A nanobody against a YciI family protein

Our target is a YciI family protein from Rhodospirillales.

Target sequence: MLYALLIYQAEEVTEAYGESEQDAVMAAHGQMQEKAKAKQQFVAATKLMPTSSATTLRGARDGVGVIDGPFAETKEHFGGFYLLDCANLDEAMDYARQLPHAVTGAIEIRPVAYNEVVMPDPETGIGAEQFETLT

Starting nanobody, numbered sequentially along the chain: QVQLVETGGGSVQAGDSLTLSCAASERTFIILSLGWYRQVPGKEREPVAALLVANGATNYADSVEGRFTISRDNAKNTMYLRMSSLKPEDTAVYYCAAYAFDEGFILTEYWGQGTQVTVSS

In silico complex, binder last:
Amino acid sequence: MLYALLIYQAEEVTEAYGESEQDAVMAAHGQMQEKAKAKQQFVAATKLMPTSSATTLRGARDGVGVIDGPFAETKEHFGGFYLLDCANLDEAMDYARQLPHAVTGAIEIRPVAYNEVVMPDPETGIGAEQFETLT
Amino acid sequence: QVQLVETGGGSVQAGDSLTLSCAASERTFIILSLGWYRQVPGKEREPVAALLVANGATNYADSVEGRFTISRDNAKNTMYLRMSSLKPEDTAVYYCAAYAFDEGFILTEYWGQGTQVTVSS
């Protein structure tokens, strides 16, 4: 079954990391991804830019509004997700426990109801690796 | 290996204060979080206080907020739990815990052996 691991963290925690912390966090994510790939369970990973780059489009009672910033004003913000094809919730939780956000933030795990991915063009490679890996 | 050792437990009267200490062995590990947990016999271990190392942010269980303070002394590699206005309900074995990356950058949970706190009415 496909599970989403929805990653939340206060941006001030990430901003306080030095180089050693950033390297360790990146390595932990990489190790988890490699374990999932080895079992053919890794489907996707996405990391979002900080909320300072966010724009929210919302219908208001007096018209459609464009608001700078994220939709929810919370202490911990949505920062990205994994999609993993796990046998059950316990396996999805075991993957989530390997990520530092399980300790420093939160990881919400939900079964996926629908998923569609646009495949890269196999002849040109256009669309492959369109996103930078962020630390 | 990181080893955590709690000290400072004991018996006190309701309303008293007590400070627990948690010393870690000297290691160059990256620690993400430090915390205190407690367990009453026959019940599950419950979180009491946590400290995020990167920014110093703290979190407390509702039952202890305003009475307990978690802090860290980086120079001595020691964490503290200052407990004030103690109640009989605070009677438990207290454990310190650390979530840290090991040498292989695997996130690992480390626990102390526990120290008894007893609060008499």

Every structure and effect we discuss comes from computer prediction, not measurement.

Once Ser33→Met + Tyr99→Lys is made, the binder is predicted to grip far more loosely than the starting design, our reference. Ser33 in CDR1 grazes the target's Val103, and Tyr99 in CDR3 rests against it. The variant has no reliable pose, so we cannot tell which mutation is responsible.

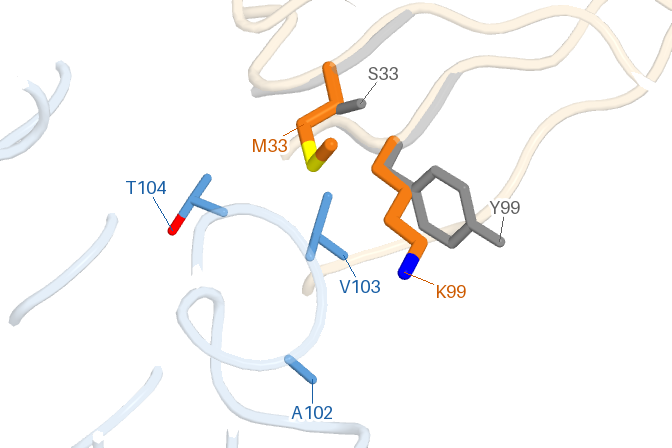
Ser33→Met + Tyr99→Lys overlaid on the reference pose near target Val103, with old side chains gray, new ones orange and target residues blue. These views use one predicted model apiece and draw its polar contacts as dashes; only those that persist from model to model count as bonds in the text.

The Tyr99→Ser + Phe101→Ile variant shows improved predicted binding and becomes the reference. Little Ser99 still reaches Val103. In CDR3, Ile101 keeps the ring's contacts with target Ala24 and Ala28, trading Pro100 for Val25. The binder's Ile30 also gains Ala24, and its Leu107 gains Gln98. Perhaps shedding aromatic bulk lets the loops settle closer.

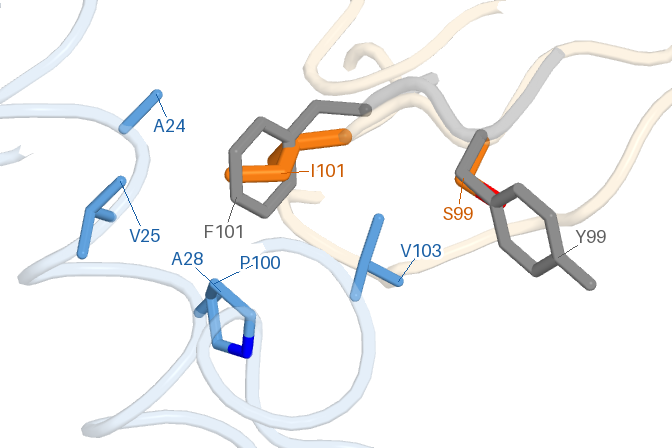
Tyr99→Ser + Phe101→Ile with target Ala24, Val25, Ala28, Pro100 and Val103.

For Ile30→Val + Leu52→Ile + Asn55→Asp + Phe105→Gly, the computed verdict is an improved binder, and we keep all four. Val30 in CDR1 retains target Glu21 and Ala24. In CDR2, Ile52 adds Val13 to its Thr104 contact, while Asp55 settles against Val13, which asparagine only brushed. Gly105 in CDR3 gives up the ring's packing on Ala24 and Ala27. Better coverage of Val13 may outweigh that loss, though no mutation is tested alone.

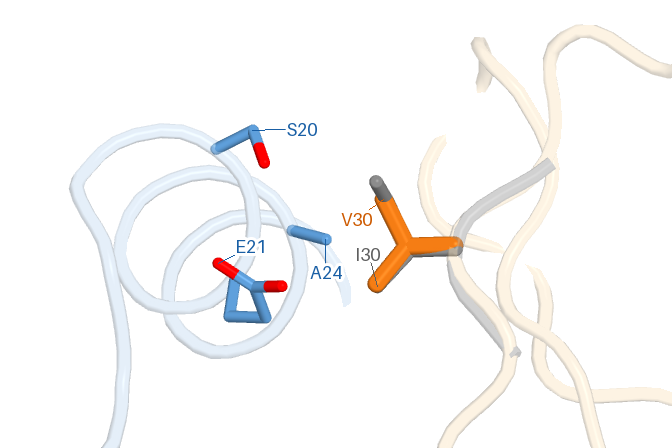
Ile30→Val beside target Ser20, Glu21 and Ala24.

We can expect Ile52→Gln + Ile101→Asn to make binding much weaker, so the reference stands. No dependable pose emerges. These isoleucines cover target Val13 and Thr104, and Ala24, Val25 and Ala28, respectively. Amides would plausibly give up water there while finding few hydrogen-bond partners.

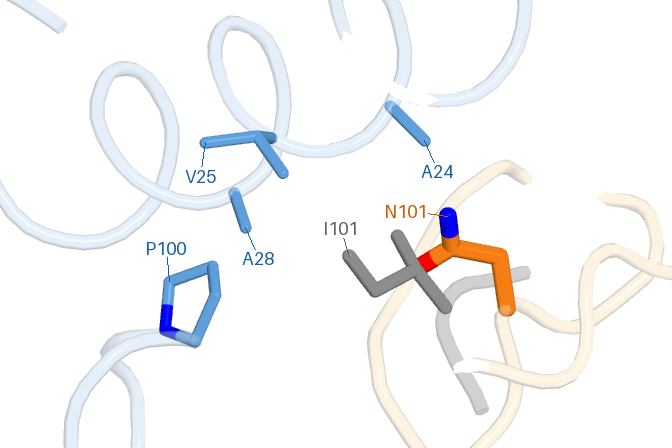
Ile101→Asn overlaid on the reference pose, with target Ala24, Val25, Ala28 and Pro100.

With Phe29→Ser + Glu103→Pro, the binder is predicted to bind more readily, and both mutations carry forward. Neither position, in CDR1 and CDR3 respectively, touches the target consistently before or after, and the binder's Gly104 actually loses its backbone hydrogen bond to target Gln31. The contacts do not explain this gain, although proline might stiffen the loop.

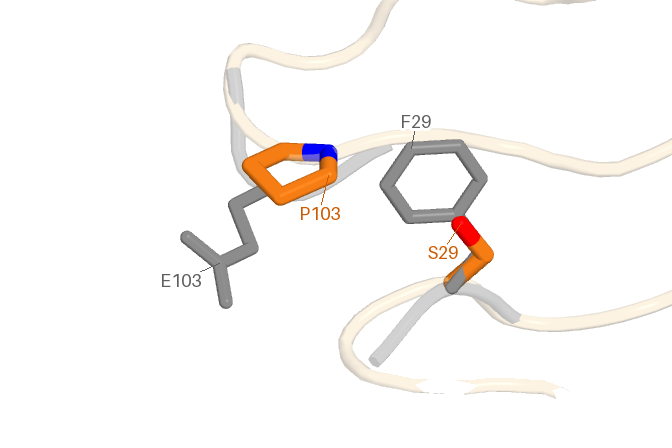
Phe29→Ser + Glu103→Pro, with no target residue near enough to draw.

The Ser33→Lys mutation enhances predicted affinity and joins the reference. Here we can credit a single change. Serine scarcely reaches target Val103, whereas lysine lies against it and hydrogen-bonds to its backbone. That suits a long hydrocarbon stem tipped with a hydrogen-bond donor. Meanwhile, the binder's Ala54 shifts from target Val13 to Ala16.

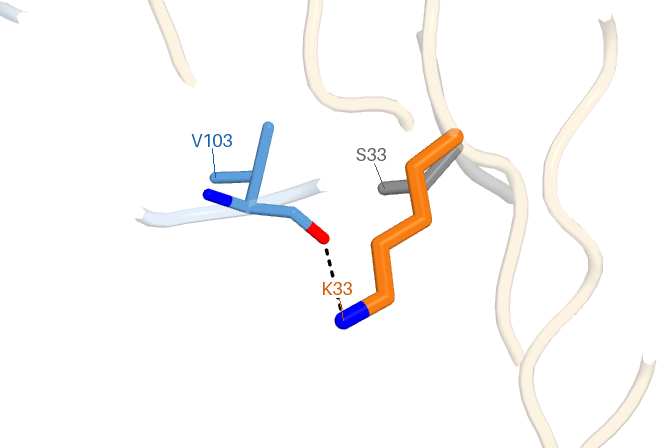
Ser33→Lys beside target Val103.

Once Val30→Ser + Gly105→Ala is made, the modelled grip is looser, and we retain the reference. Ala105 gains a contact with target Ala27, but Ser30 only skims Glu21 and Ala24, where valine sat snugly. Losing that nonpolar packing probably costs more than the new methyl group returns.

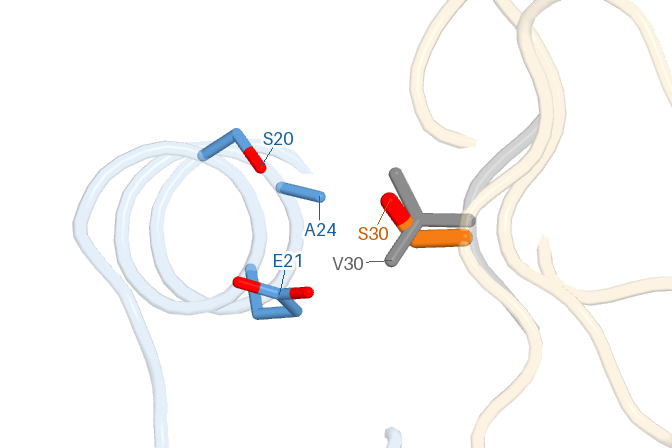
Val30→Ser beside target Ser20, Glu21 and Ala24.

The Leu32→Tyr + Gly105→Asp variant shows sharply reduced predicted binding, with no trustworthy pose, and is set aside. Leu32 in CDR1 sits against target Pro100 and Thr104, where tyrosine may be too large. Aspartate could also hurt, by bringing a charge close to target Ala27 and Ala28.

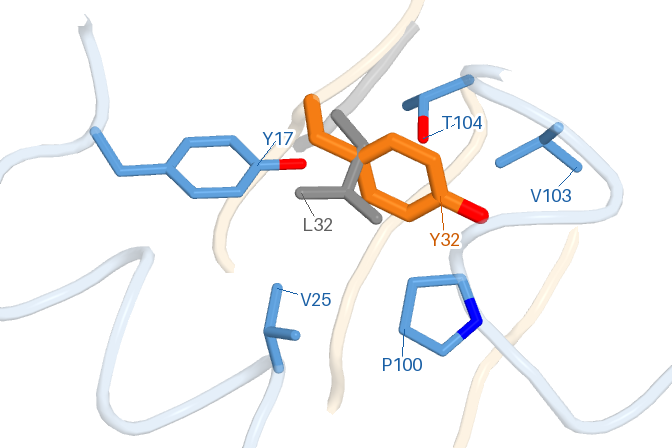
Leu32→Tyr overlaid on the reference pose, with target Tyr17, Val25, Pro100, Val103 and Thr104.

For Leu32→Tyr + Ile101→Val, the computed verdict is a severely impaired binder, and the reference holds. Again there is no credible pose. Tyrosine's recurrence strengthens our suspicion of it, but valine also shortens Ile101, which by now spans target Ala24, Val25, Ala28 and Pro100.

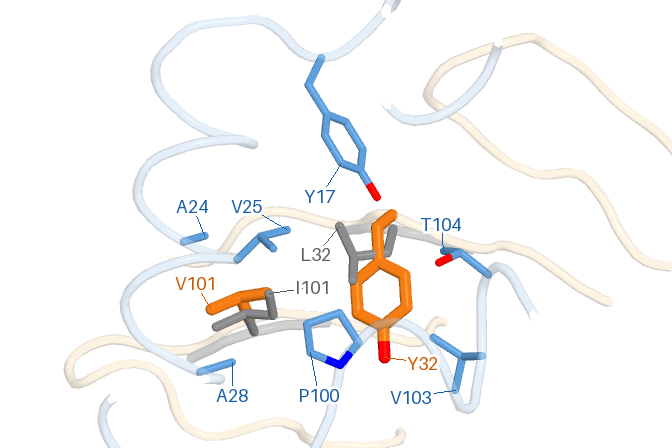
Leu32→Tyr + Ile101→Val overlaid on the reference pose, with target residues including Ala24, Val25, Pro100 and Thr104.

There is reason to expect that Ile52→Thr + Asp55→Asn + Gly104→Thr + Gly105→Pro weakens binding, so we leave these behind. Thr52 keeps target Val13 but loses Thr104, while Asn55 touches Val13 as aspartate did. In CDR3, the new threonine merely grazes Gln31. Pro105 leans on Ala27 and Gln31, yet the binder's Ile106 loses its own Gln31 contact. The lost packing may outweigh what proline adds.

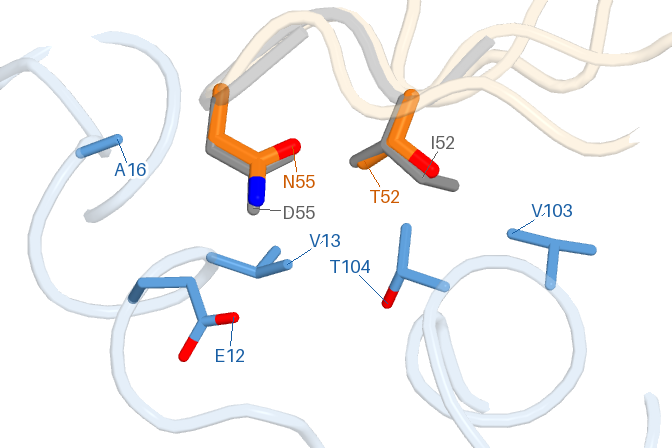
Ile52→Thr + Asp55→Asn with target Glu12, Val13, Ala16, Val103 and Thr104.

With Leu32→Asp + Gly104→His, the binder is predicted to bind far less readily, and the reference is unchanged. No convincing pose is found. Aspartate would put a charge where leucine covers target Pro100 and Thr104, which is likely costly. Histidine might also disturb CDR3, where glycine passes lightly over target Ala27 and Gln31.

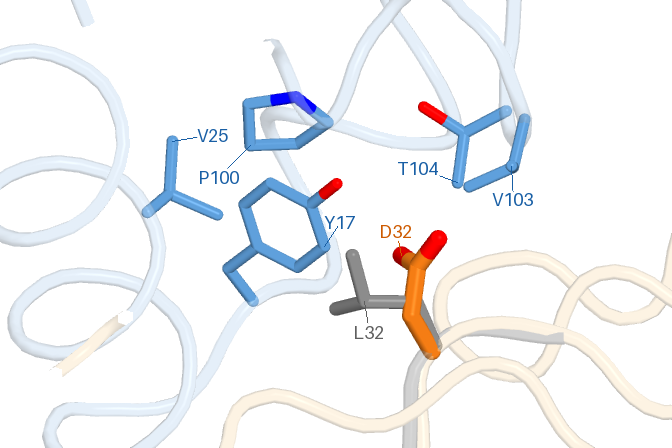
Leu32→Asp overlaid on the reference pose, with target Tyr17, Val25, Pro100, Val103 and Thr104.

The Thr28→Asn + Lys33→Leu pair greatly reduces predicted affinity and is dropped. Position 28 in CDR1 has no lasting contact either way. The binder docks differently, with Leu33 against target Ser20, Glu21 and Ala24 instead of Val103. Leucine's side chain cannot donate a hydrogen bond, so an anchor for the earlier pose may have gone.

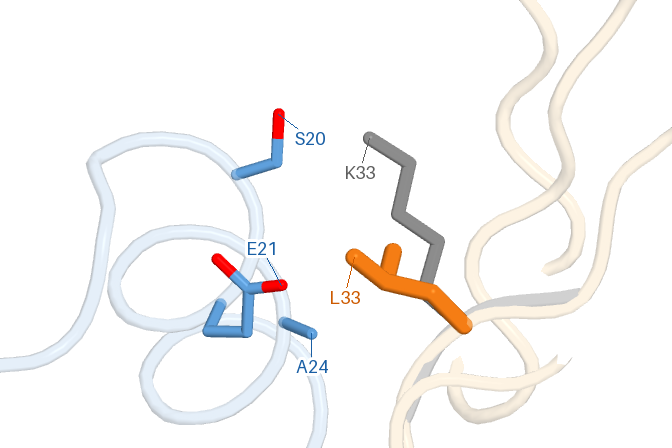
Lys33→Leu with the reference binder overlaid on the variant's pose, beside target Ser20, Glu21 and Ala24.

Once Val30→Thr + Ile52→Trp + Ser99→Leu + Ile101→Val is made, the predicted grip is far looser, and we stay with the reference. Four packing positions change together, and no pose is reliable. Tryptophan might crowd target Val13 and Thr104, while the changes at 30 and 101 could thin the nonpolar contact around Ala24. Size alone hardly condemns Leu99, since tyrosine once fitted there.

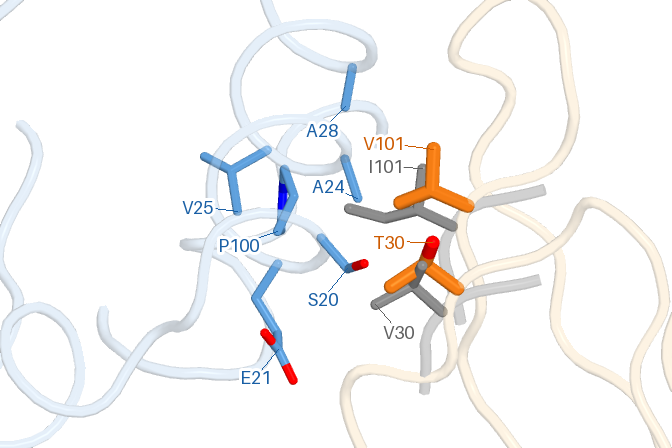
Val30→Thr + Ile101→Val with target Ser20, Glu21, Ala24, Val25, Ala28 and Pro100.

The Ile52→Val + Ile101→Gln + Gly105→Asn + Ile106→Val variant shows much poorer predicted binding and is not kept. It cannot be placed with confidence. The valines shorten side chains that reach target Val13, Thr104 and Gln31, and Gln101 offers an amide to a nonpolar patch. Any of these, or losing glycine's flexibility, could contribute.

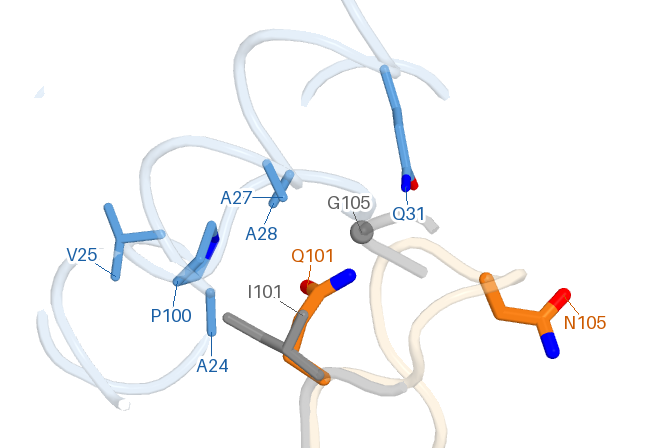
Ile101→Gln + Gly105→Asn with target Ala24, Val25, Ala27, Ala28, Gln31 and Pro100.

For Ile106→Glu + Leu107→Asn, the computed verdict is a badly impaired binder, leaving the reference in place. In CDR3, Ile106 packs against target Gln31, and Leu107 against Gln98 and Val103. Those contacts give way to a hydrogen bond from Glu106's backbone to Gln31 and another from Asn107 to Gln98's backbone. New hydrogen bonds apparently do not repay the lost hydrophobic packing.

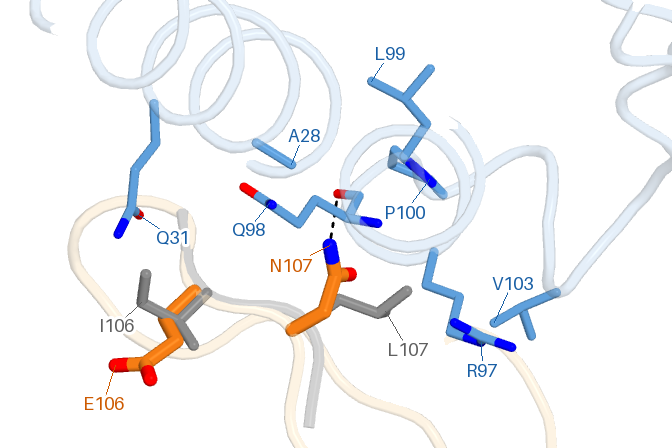
Ile106→Glu + Leu107→Asn with target residues including Gln31, Gln98 and Val103.

Our best design therefore carries Phe29→Ser + Ile30→Val + Ser33→Lys + Leu52→Ile + Asn55→Asp + Tyr99→Ser + Phe101→Ile + Glu103→Pro + Phe105→Gly. It is predicted to bind far better than the start, with a confidently modelled interface.

Final sequence: QVQLVETGGGSVQAGDSLTLSCAASERTSVILKLGWYRQVPGKEREPVAALIVADGATNYADSVEGRFTISRDNAKNTMYLRMSSLKPEDTAVYYCAASAIDPGGILTEYWGQGTQVTVSS

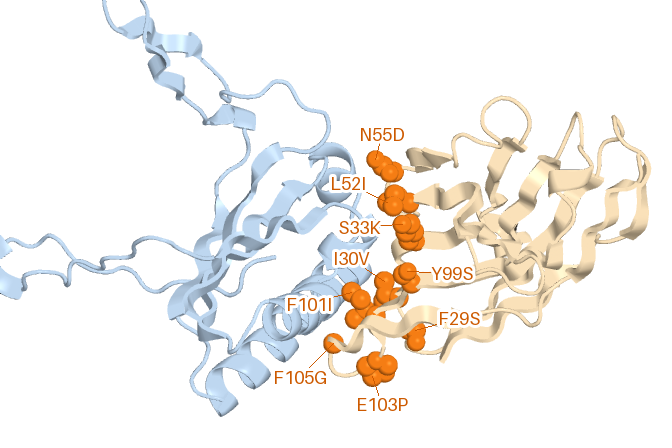
The final complex, with the target pale blue, the binder pale orange and side chains differing from the start as orange spheres.

So what does this target want? The predictions favor medium-sized aliphatic side chains on its largely nonpolar surface. The binder's Val30 and Ile101 cover the helix from target Glu21 to Ala28, Leu32 meets Pro100 and Thr104, and Ile52 bridges Val13 and Thr104. Ile106 rests on Gln31, and Leu107 on Gln98 and Val103. Around these, the binder's Ala54 meets target Ala16 and Tyr17, Asp55 meets Val13, and a small Ser99 suffices at Val103. The clearest single preference is Lys33, which both packs against target Val103 and bonds to its backbone.

The predictions discourage polar or charged replacements at binder positions 30, 32, 52, 101, 106 and 107, large rings at 32 and 52, and trimming the contacting isoleucines to valine. Those warnings come from combined mutations, so each remains an inference.